# Substitutions in a minibinder against BH1254

The target was the BH1254 protein from Halalkalibacterium halodurans.

Target sequence: MDCLASQRYVLIRQEIGWIEKRTIEETFEMHLFPDQLVTSSETFPLKQILDISYRKSEEDMGYLYLHTTSGVRTFIIKDDPKPFVQAFHRLTKGDAYLS

Starting binder sequence: MSEAERRYEEAARKAREVREFFGEGGKLEDLRESYEALREALRELREEYRRNPERVDRGALEDVEDTVWMLERHREILERRRRQ

This is the structural model for those sequences.
Amino acid sequence: MDCLASQRYVLIRQEIGWIEKRTIEETFEMHLFPDQLVTSSETFPLKQILDISYRKSEEDMGYLYLHTTSGVRTFIIKDDPKPFVQAFHRLTKGDAYLS
Amino acid sequence: MSEAERRYEEAARKAREVREFFGEGGKLEDLRESYEALREALRELREEYRRNPERVDRGALEDVEDTVWMLERHREILERRRRQ
Repeated sequence: MDCLASQRYVLIRQEIGWIEKRTIEETFEMHLFPDQLVTSSETFPLKQILDISYRKSEEDMGYLYLHTTSGVRTFIIKDDPKPFVQAFHRLTKGDAYLS
Repeated sequence: MSEAERRYEEAARKAREVREFFGEGGKLEDLRESYEALREALRELREEYRRNPERVDRGALEDVEDTVWMLERHREILERRRRQ
């Protein structure tokens, strides 16, 4: 299956040691395919994704939200998500044009 | 230290917990009380930011705001689906 679009996101966790904590940032990608969306930890059939929304300023980190039938998945993003979200909408709204 | 600062830290912590709850497969109907608490906290944070911006952690304000917005958006999406 061909990947139609990709979106980078980060996972930020803090490892709390005995004396100090450290911030660890790891970069991942989610991938949009014709029938599914794949993250580093989950695969969603597109029917389970109700919508994708985001809040991001141009210079700062933002959030991207997958609104799924089983809740909302939240992703921290640094890149502009508009192309990814537009690709998702073209894919799912194209289905709405069926006669 | 101050009561207001403690409330703001608690609200930011709650916002993170809400996002983690969804990541674990939680459902919106189980978040009504958290949503109401975050809405109230957001109103207070915005008021304090307007008056004393240097006393409000901008990250906490943004986390709470984004979480409230996400909850409202998800509710709207579910309501729209139900009407179809």

All structures and binding outcomes here were predicted by computation, and none came from an assay.

## Round 1: W69T

Binder W69, on helix 3, lay against target S53, R55 and Y65. The predicted outcome of W69T was no real change in binding, so the starting design stayed. Threonine made no lasting contact and binder D66 lost its salt bridge to target R55, but new contacts from binder D66 and R73 to target Y65 and S53, respectively, may have compensated.

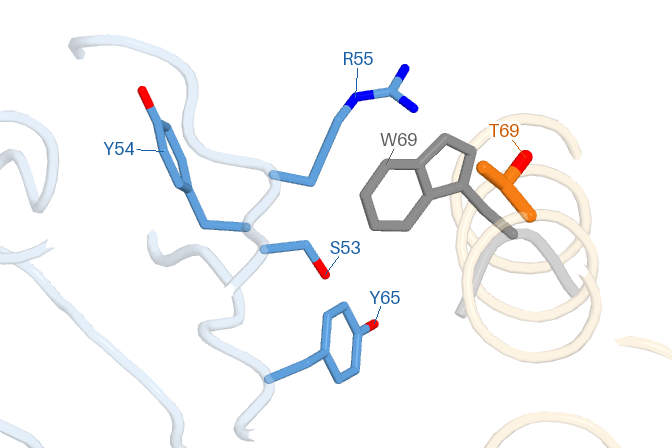
W69T, with the old side chain in gray, the new one in orange, and target S53, Y54, R55 and Y65 in blue. Each close-up shows one of several predicted models, with close polar atoms joined by dashes; a bond that most other predictions lack is treated as absent in the text.

## Round 2: R19W

Binder R19, on helix 1, rested on target T74. Modelling R19W suggested far poorer binding, and it was dropped. No reliable bound structure emerged, perhaps because a rigid indole could not fit where a flexible arginine had.

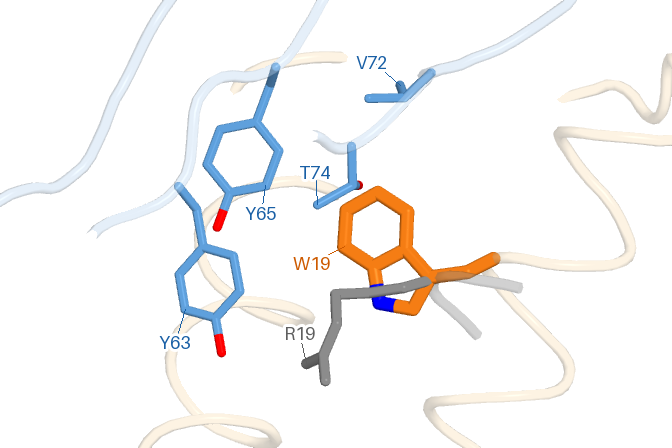
R19W beside target Y63, Y65, V72 and T74.

## Round 3: G25M+D63H

Binder loop residue G25 grazed target S70, while D63 on helix 3 hydrogen-bonded to target Y63. For G25M+D63H, the computed verdict was strongly unfavorable, and neither substitution was kept. The binder could not be placed with confidence, leaving it unclear which change did the harm.

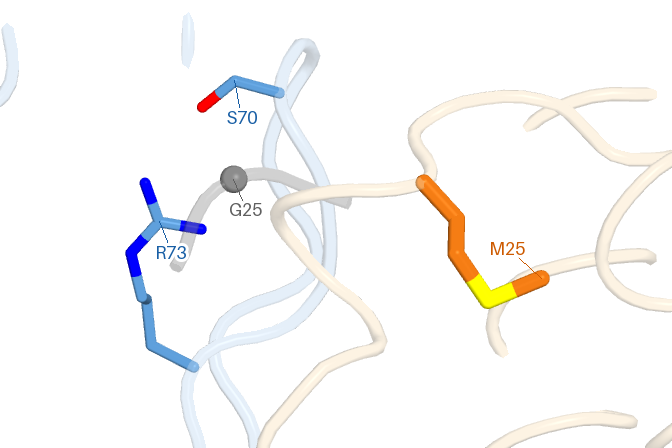
G25M overlaid on the earlier pose, near target S70 and R73.

## Round 4: F22L+D63F

Binder F22, on helix 1, touched target G71 and V72 and had a backbone hydrogen bond with target R73. Binder D63 hydrogen-bonded to target Y63. The predicted outcome of F22L+D63F was a large gain in binding, making this the best design so far.

L22 packed against target V72 and paired with it backbone to backbone, while F63 lay against target Y63. Binder R19 also gained packing and a hydrogen bond with target Y65, and binder G23 a backbone hydrogen bond with target R73. The smaller leucine may have let the main chain approach the target strand, and phenylalanine probably suited the tyrosine ring, but their contributions were not separated.

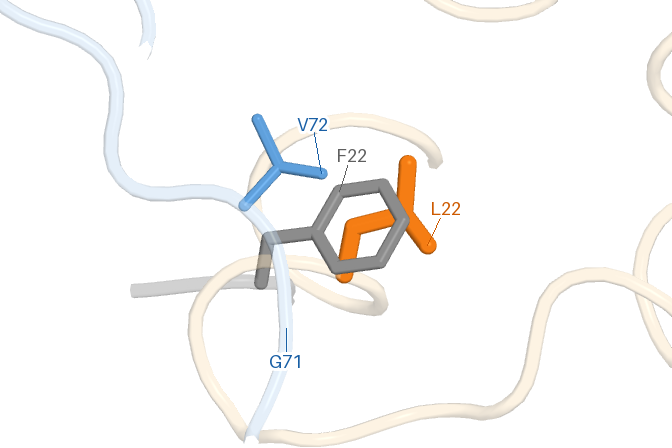
F22L beside target G71 and V72.

## Round 5: R73Q

Binder R73, on helix 3, formed a salt bridge with target D51 and leaned on target H67. Modelling R73Q suggested essentially unchanged binding, so arginine stayed. Glutamine only brushed target S53 and H67, implying that the salt bridge added little, as often happens when water competes for the charges.

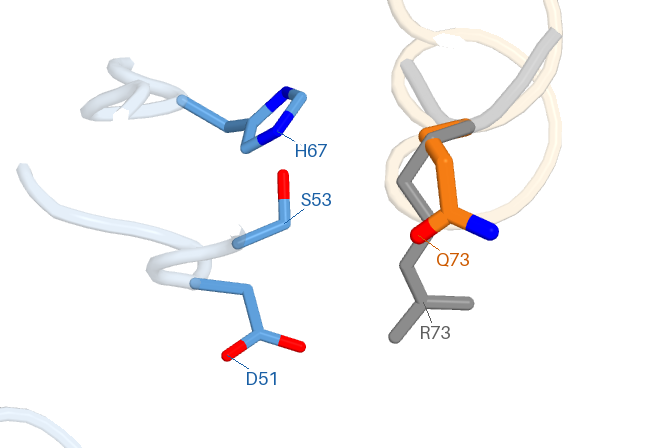
Binder R73Q near target D51, S53 and H67.

## Round 6: W69F

Binder W69 now covered target S53, Y54, R55 and Y65. For W69F, the predicted verdict was unfavorable, and tryptophan was retained. Phenylalanine reached only target R55, and binder G23 lost its hydrogen bond to target R73. Reduced coverage was at most a partial explanation, since the still smaller threonine had been tolerated in the starting design.

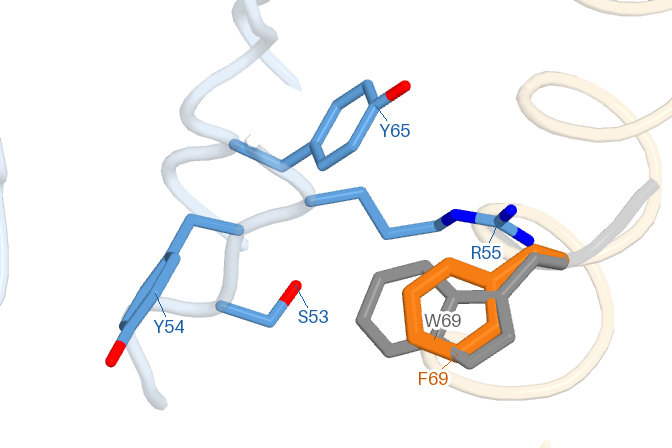
W69F against target S53, Y54, R55 and Y65.

## Round 7: D66N

Binder D66, on helix 3, touched target R55 and Y63, with a salt bridge to the former and a backbone hydrogen bond to target Y65. The computed outcome of D66N was a loss of binding, so aspartate stayed.

Asparagine replaced the salt bridge with a hydrogen bond. Binder R19 also stopped packing against target Y65, while binder G25 gained a backbone bond with target S70. Since aspartate and asparagine are nearly the same size, the missing charge was the likeliest cause.

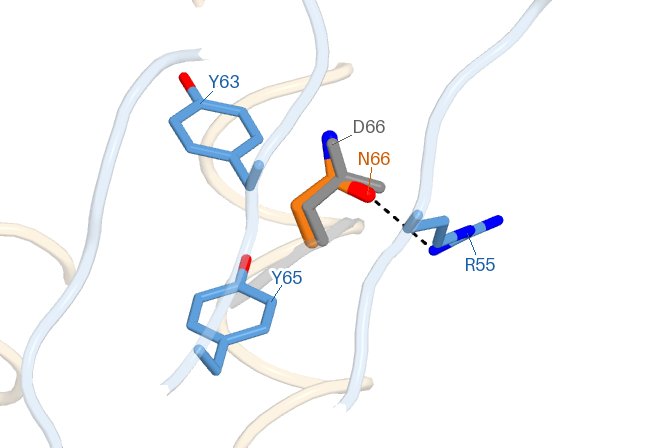
D66N with target R55, Y63 and Y65.

## Round 8: E9L+L22F

On binder helix 1, E9 had no persistent target contact, while L22 held target V72 through both side chain and backbone. Modelling E9L+L22F suggested much poorer binding, and the pair was discarded.

L9 stayed off the target. F22 recovered its original contacts but gave up the backbone pairing with target V72, and binder G23 lost its bond to target R73. That pointed toward position 22, though an effect of E9L could not be excluded.

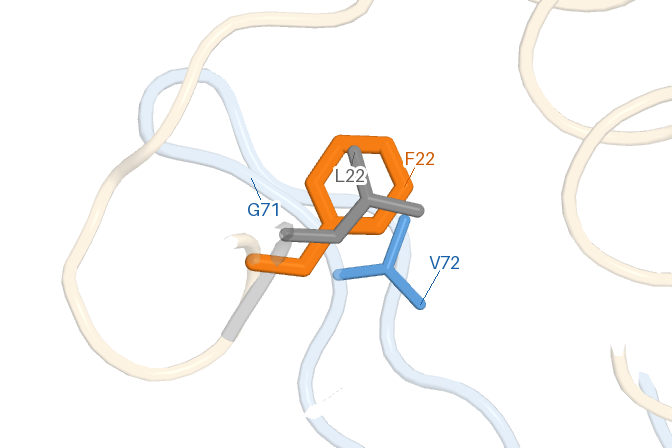
L22F beside target G71 and V72.

## Round 9: M70A+R80Q

On binder helix 3, M70 nestled against target Y65 and V72, and R80 formed a salt bridge with target D51. The predicted verdict on M70A+R80Q was strongly unfavorable, so neither was adopted. No dependable complex was found. Alanine may have left a hydrophobic gap, although removing the charge at 80 could also have mattered.

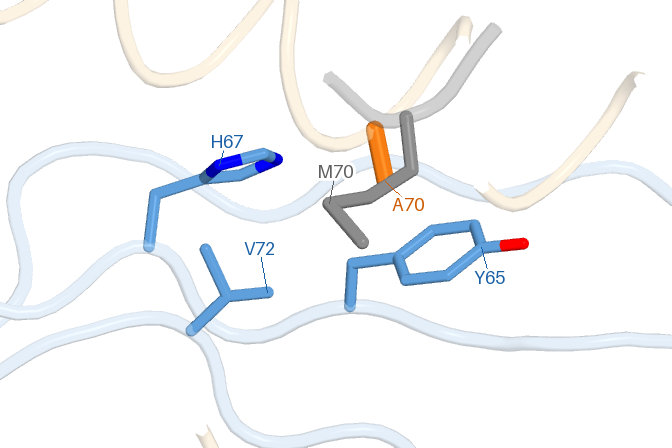
M70A near target Y65, H67 and V72.

## Round 10: M70H

This round changed only binder M70, the neighbor of target Y65 and V72. The predicted outcome of M70H was a large loss of binding, and methionine stayed. The bound arrangement was uncertain, but a stiff, polar ring was plausibly a poor replacement for a pliable, nonpolar chain.

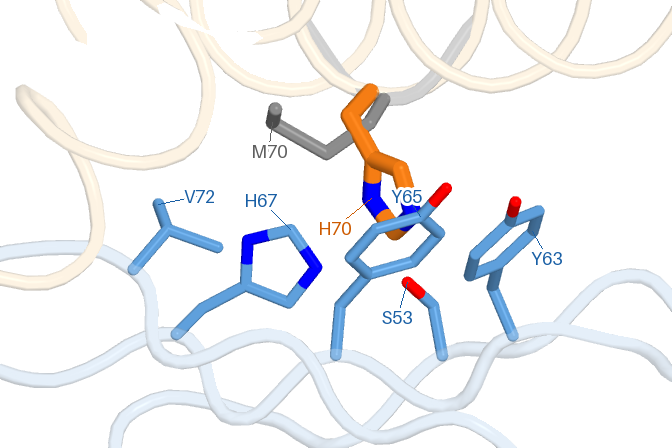
M70H overlaid on the earlier pose, with target S53, Y63, Y65, H67 and V72.

## Round 11: L22A+R81K

Binder L22 sat against target V72, and R81 on helix 3 against target L50. Modelling L22A+R81K suggested poorer binding, and both were set aside. Lysine still touched target L50, whereas alanine kept the backbone bond to target V72 but lost the packing. That missing contact seemed the likelier cause, though neither substitution was tried alone.

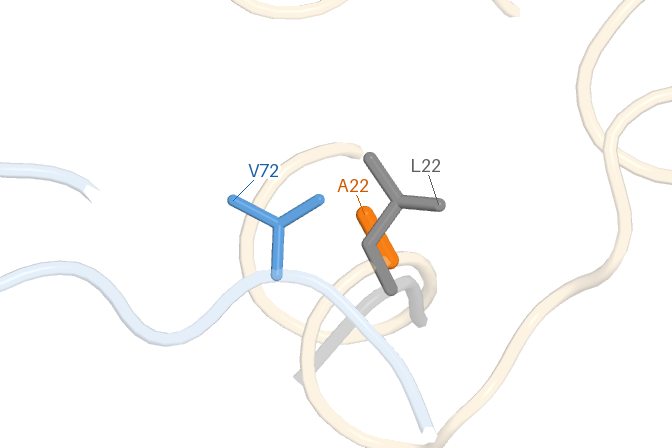
L22A beside target V72.

## Round 12: H74Y

Binder H74, on helix 3, hydrogen-bonded to target H67 and packed against it and target V72. For H74Y, the computed verdict was favorable, and it became the best design so far.

Tyrosine contacted target H67, G71 and V72 and hydrogen-bonded to the backbone of target T68 and G71. Its longer reach into this turn apparently outweighed losing the histidine's hydrogen bond, along with the contacts of binder G23 with target R73 and binder W69 with target Y54.

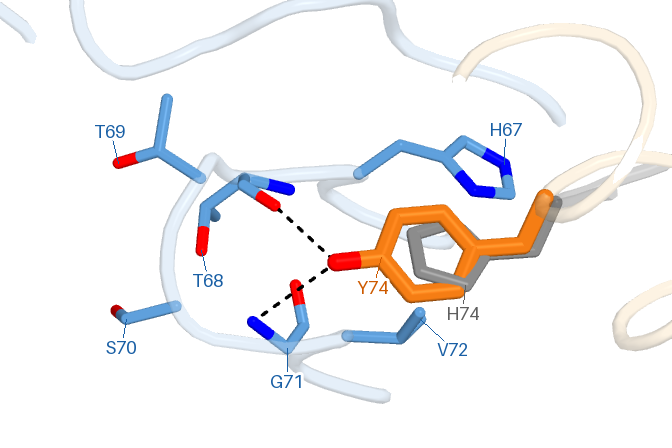
H74Y alongside target H67 through V72.

## Round 13: R19V+G23D

On binder helix 1, R19 packed against and hydrogen-bonded to target Y65, while G23 paired with the backbone of target V72. The predicted outcome of R19V+G23D was a gain in binding, and both were carried forward.

V19 settled against target T74. D23 kept the backbone pairing and added a backbone hydrogen bond with target R73. Compact valine may have suited the threonine's methyl group, and aspartate the nearby positive charge, but neither could be credited alone.

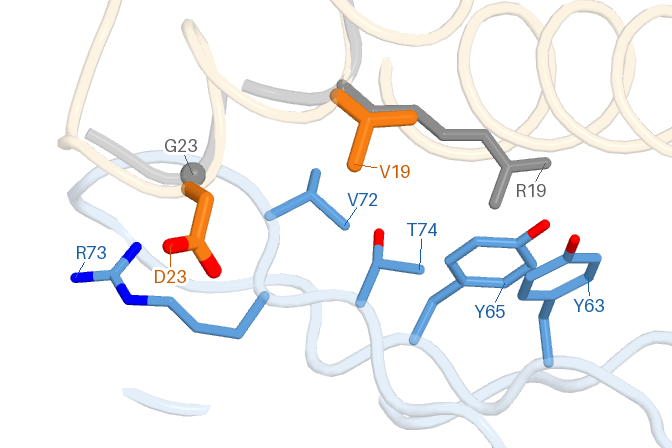
R19V+G23D with target Y63, Y65, V72, R73 and T74.

## Round 14: R73L

Binder R73 still bridged to target D51 and touched target H67. Modelling R73L suggested poorer binding, so it was not kept. Leucine retained only the H67 contact. Binder L22 lost its backbone bond to target V72, though binder D23 gained a bond to the backbone of target T74. Since uncharged glutamine had been tolerated, the likely problem was a nonpolar group among polar neighbors.

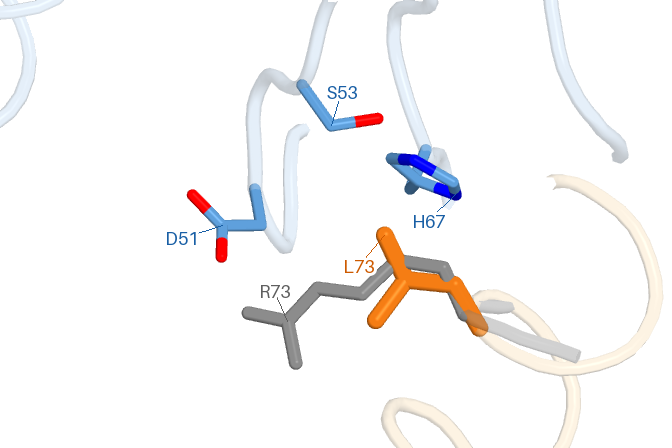
Binder R73L near target D51, S53 and H67.

## Round 15: L22E+D66M

Binder L22 contacted target V72, while binder D66 engaged target R55, Y63 and Y65. The computed verdict on L22E+D66M was strongly unfavorable, and the pair was dropped. There was no trustworthy structure to inspect, but putting a charge beside valine and removing the partner of target R55 could each have hurt.

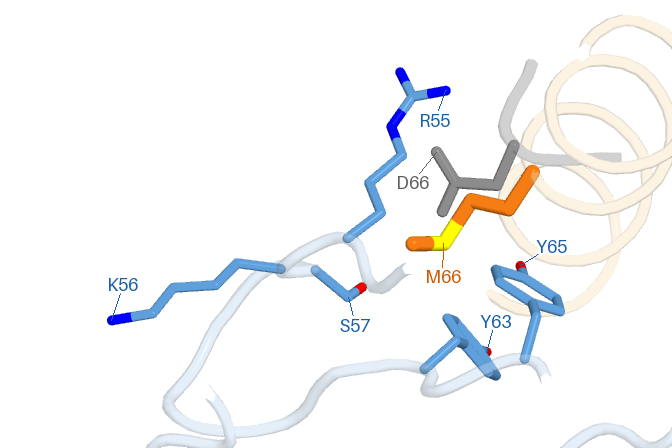
D66M near target R55, K56, S57, Y63 and Y65.

## Round 16: G25S+T67M

Binder loop residue G25 skimmed target S70 and R73, and T67 on helix 3 lightly touched target Y65. The predicted outcome of G25S+T67M was a large loss of binding, so neither was retained. The binder's placement became uncertain, and those faint contacts did not explain why. The loop may have needed glycine's flexibility, or methionine may have crowded the interface.

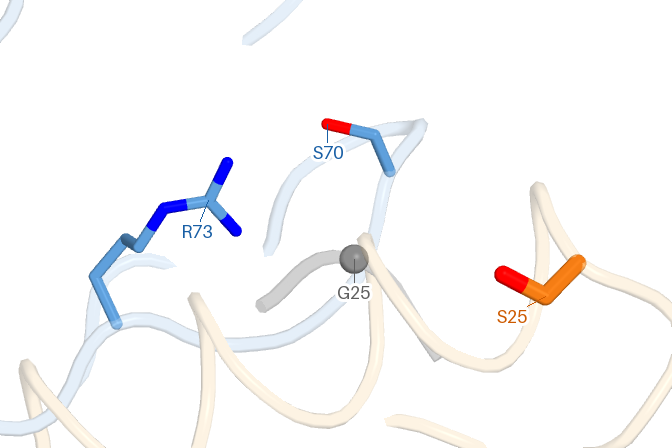
G25S overlaid on the earlier pose, near target S70 and R73.

## Round 17: L22Y

Binder L22, packed against and backbone-bonded to target V72, was now changed alone. Modelling L22Y suggested far poorer binding, and leucine stayed. No convincing complex formed. As with phenylalanine, an aromatic ring may have been too bulky to let the two backbones meet.

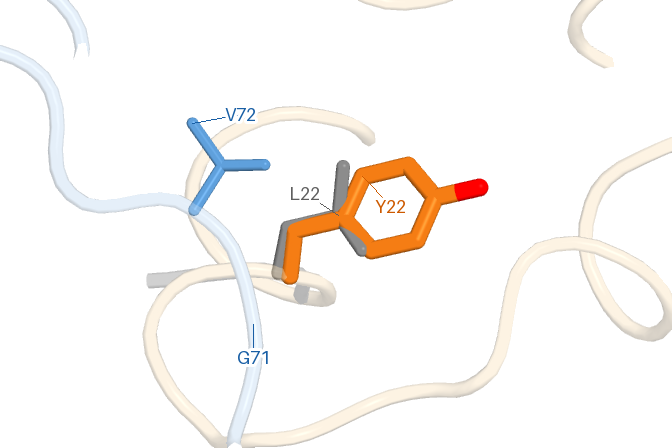
L22Y beside target G71 and V72.

## Round 18: M70R+R81Q

Binder M70 lay against target Y65 and V72, and binder R81 against target L50. For M70R+R81Q, the predicted verdict was strongly unfavorable, and both were discarded. The contacts could not be read reliably. Burying a charge at 70 was a plausible cause, consistent with M70H, although R81Q may have contributed.

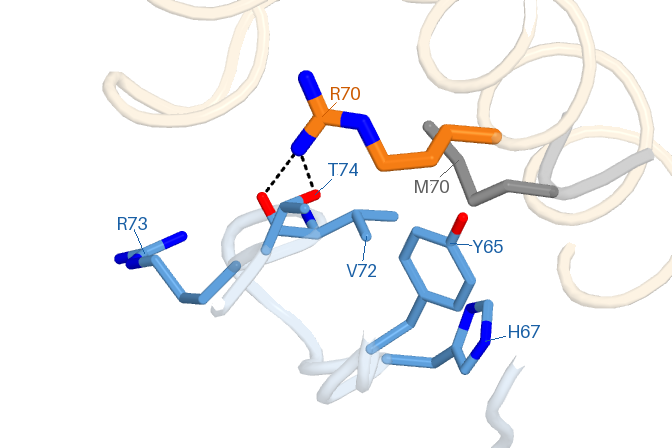
M70R near target Y65, H67, V72, R73 and T74.

## Round 19: R73N

Binder R73 paired with target D51 and rested on target H67. The computed outcome of R73N was no real change in binding, so arginine remained. Asparagine still touched target H67 and hydrogen-bonded to it and to target S53, supporting the idea that polarity mattered more here than charge.

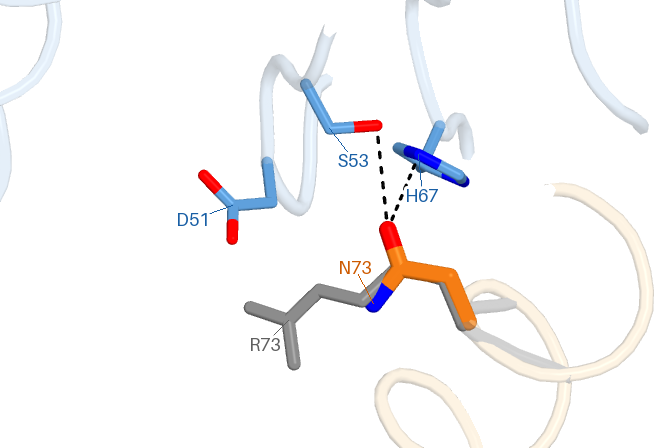
Binder R73N near target D51, S53 and H67.

## The final design

The best design overall came from round 13 and carried R19V+F22L+G23D+D63F+H74Y. It was predicted to bind far better than the start, with a confidently modelled interface.

Final binder sequence: MSEAERRYEEAARKAREVVEFLDEGGKLEDLRESYEALREALRELREEYRRNPERVDRGALEFVEDTVWMLERYREILERRRRQ

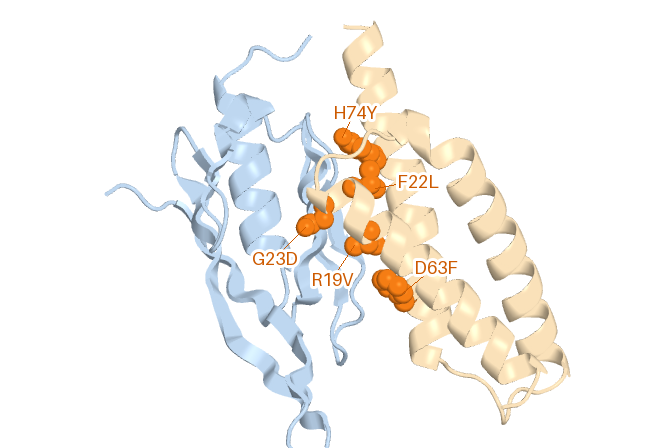
The final complex, with the target in pale blue, the binder in pale orange and the substituted side chains as orange spheres.

## What this target wants from a binder

The predictions favored well-fitted nonpolar side chains around target V72 and Y65: leucine at binder 22 and methionine at 70, with binder 22 and 23 bonding to the target backbone. They also favored a negative charge at binder 66 facing target R55, and tyrosine at 74 reaching the target's T68 to G71 turn. Binder V19, D23 and F63 belonged to favorable pairs, so their individual value remained open.

Binder 73 accepted any of the polar residues tried, and at 69 tryptophan was preferred to phenylalanine, although threonine was neutral earlier. Binder I77 and R81 covered target L50 but were never changed alone.

The models argued against tryptophan at binder 19, tyrosine at 22, asparagine at 66, histidine at 70 and leucine at 73. With less certainty, because the substitutions came in pairs, they also disfavored alanine or a charge at 22 or 70, phenylalanine at 22, and replacing the loop glycine at 25.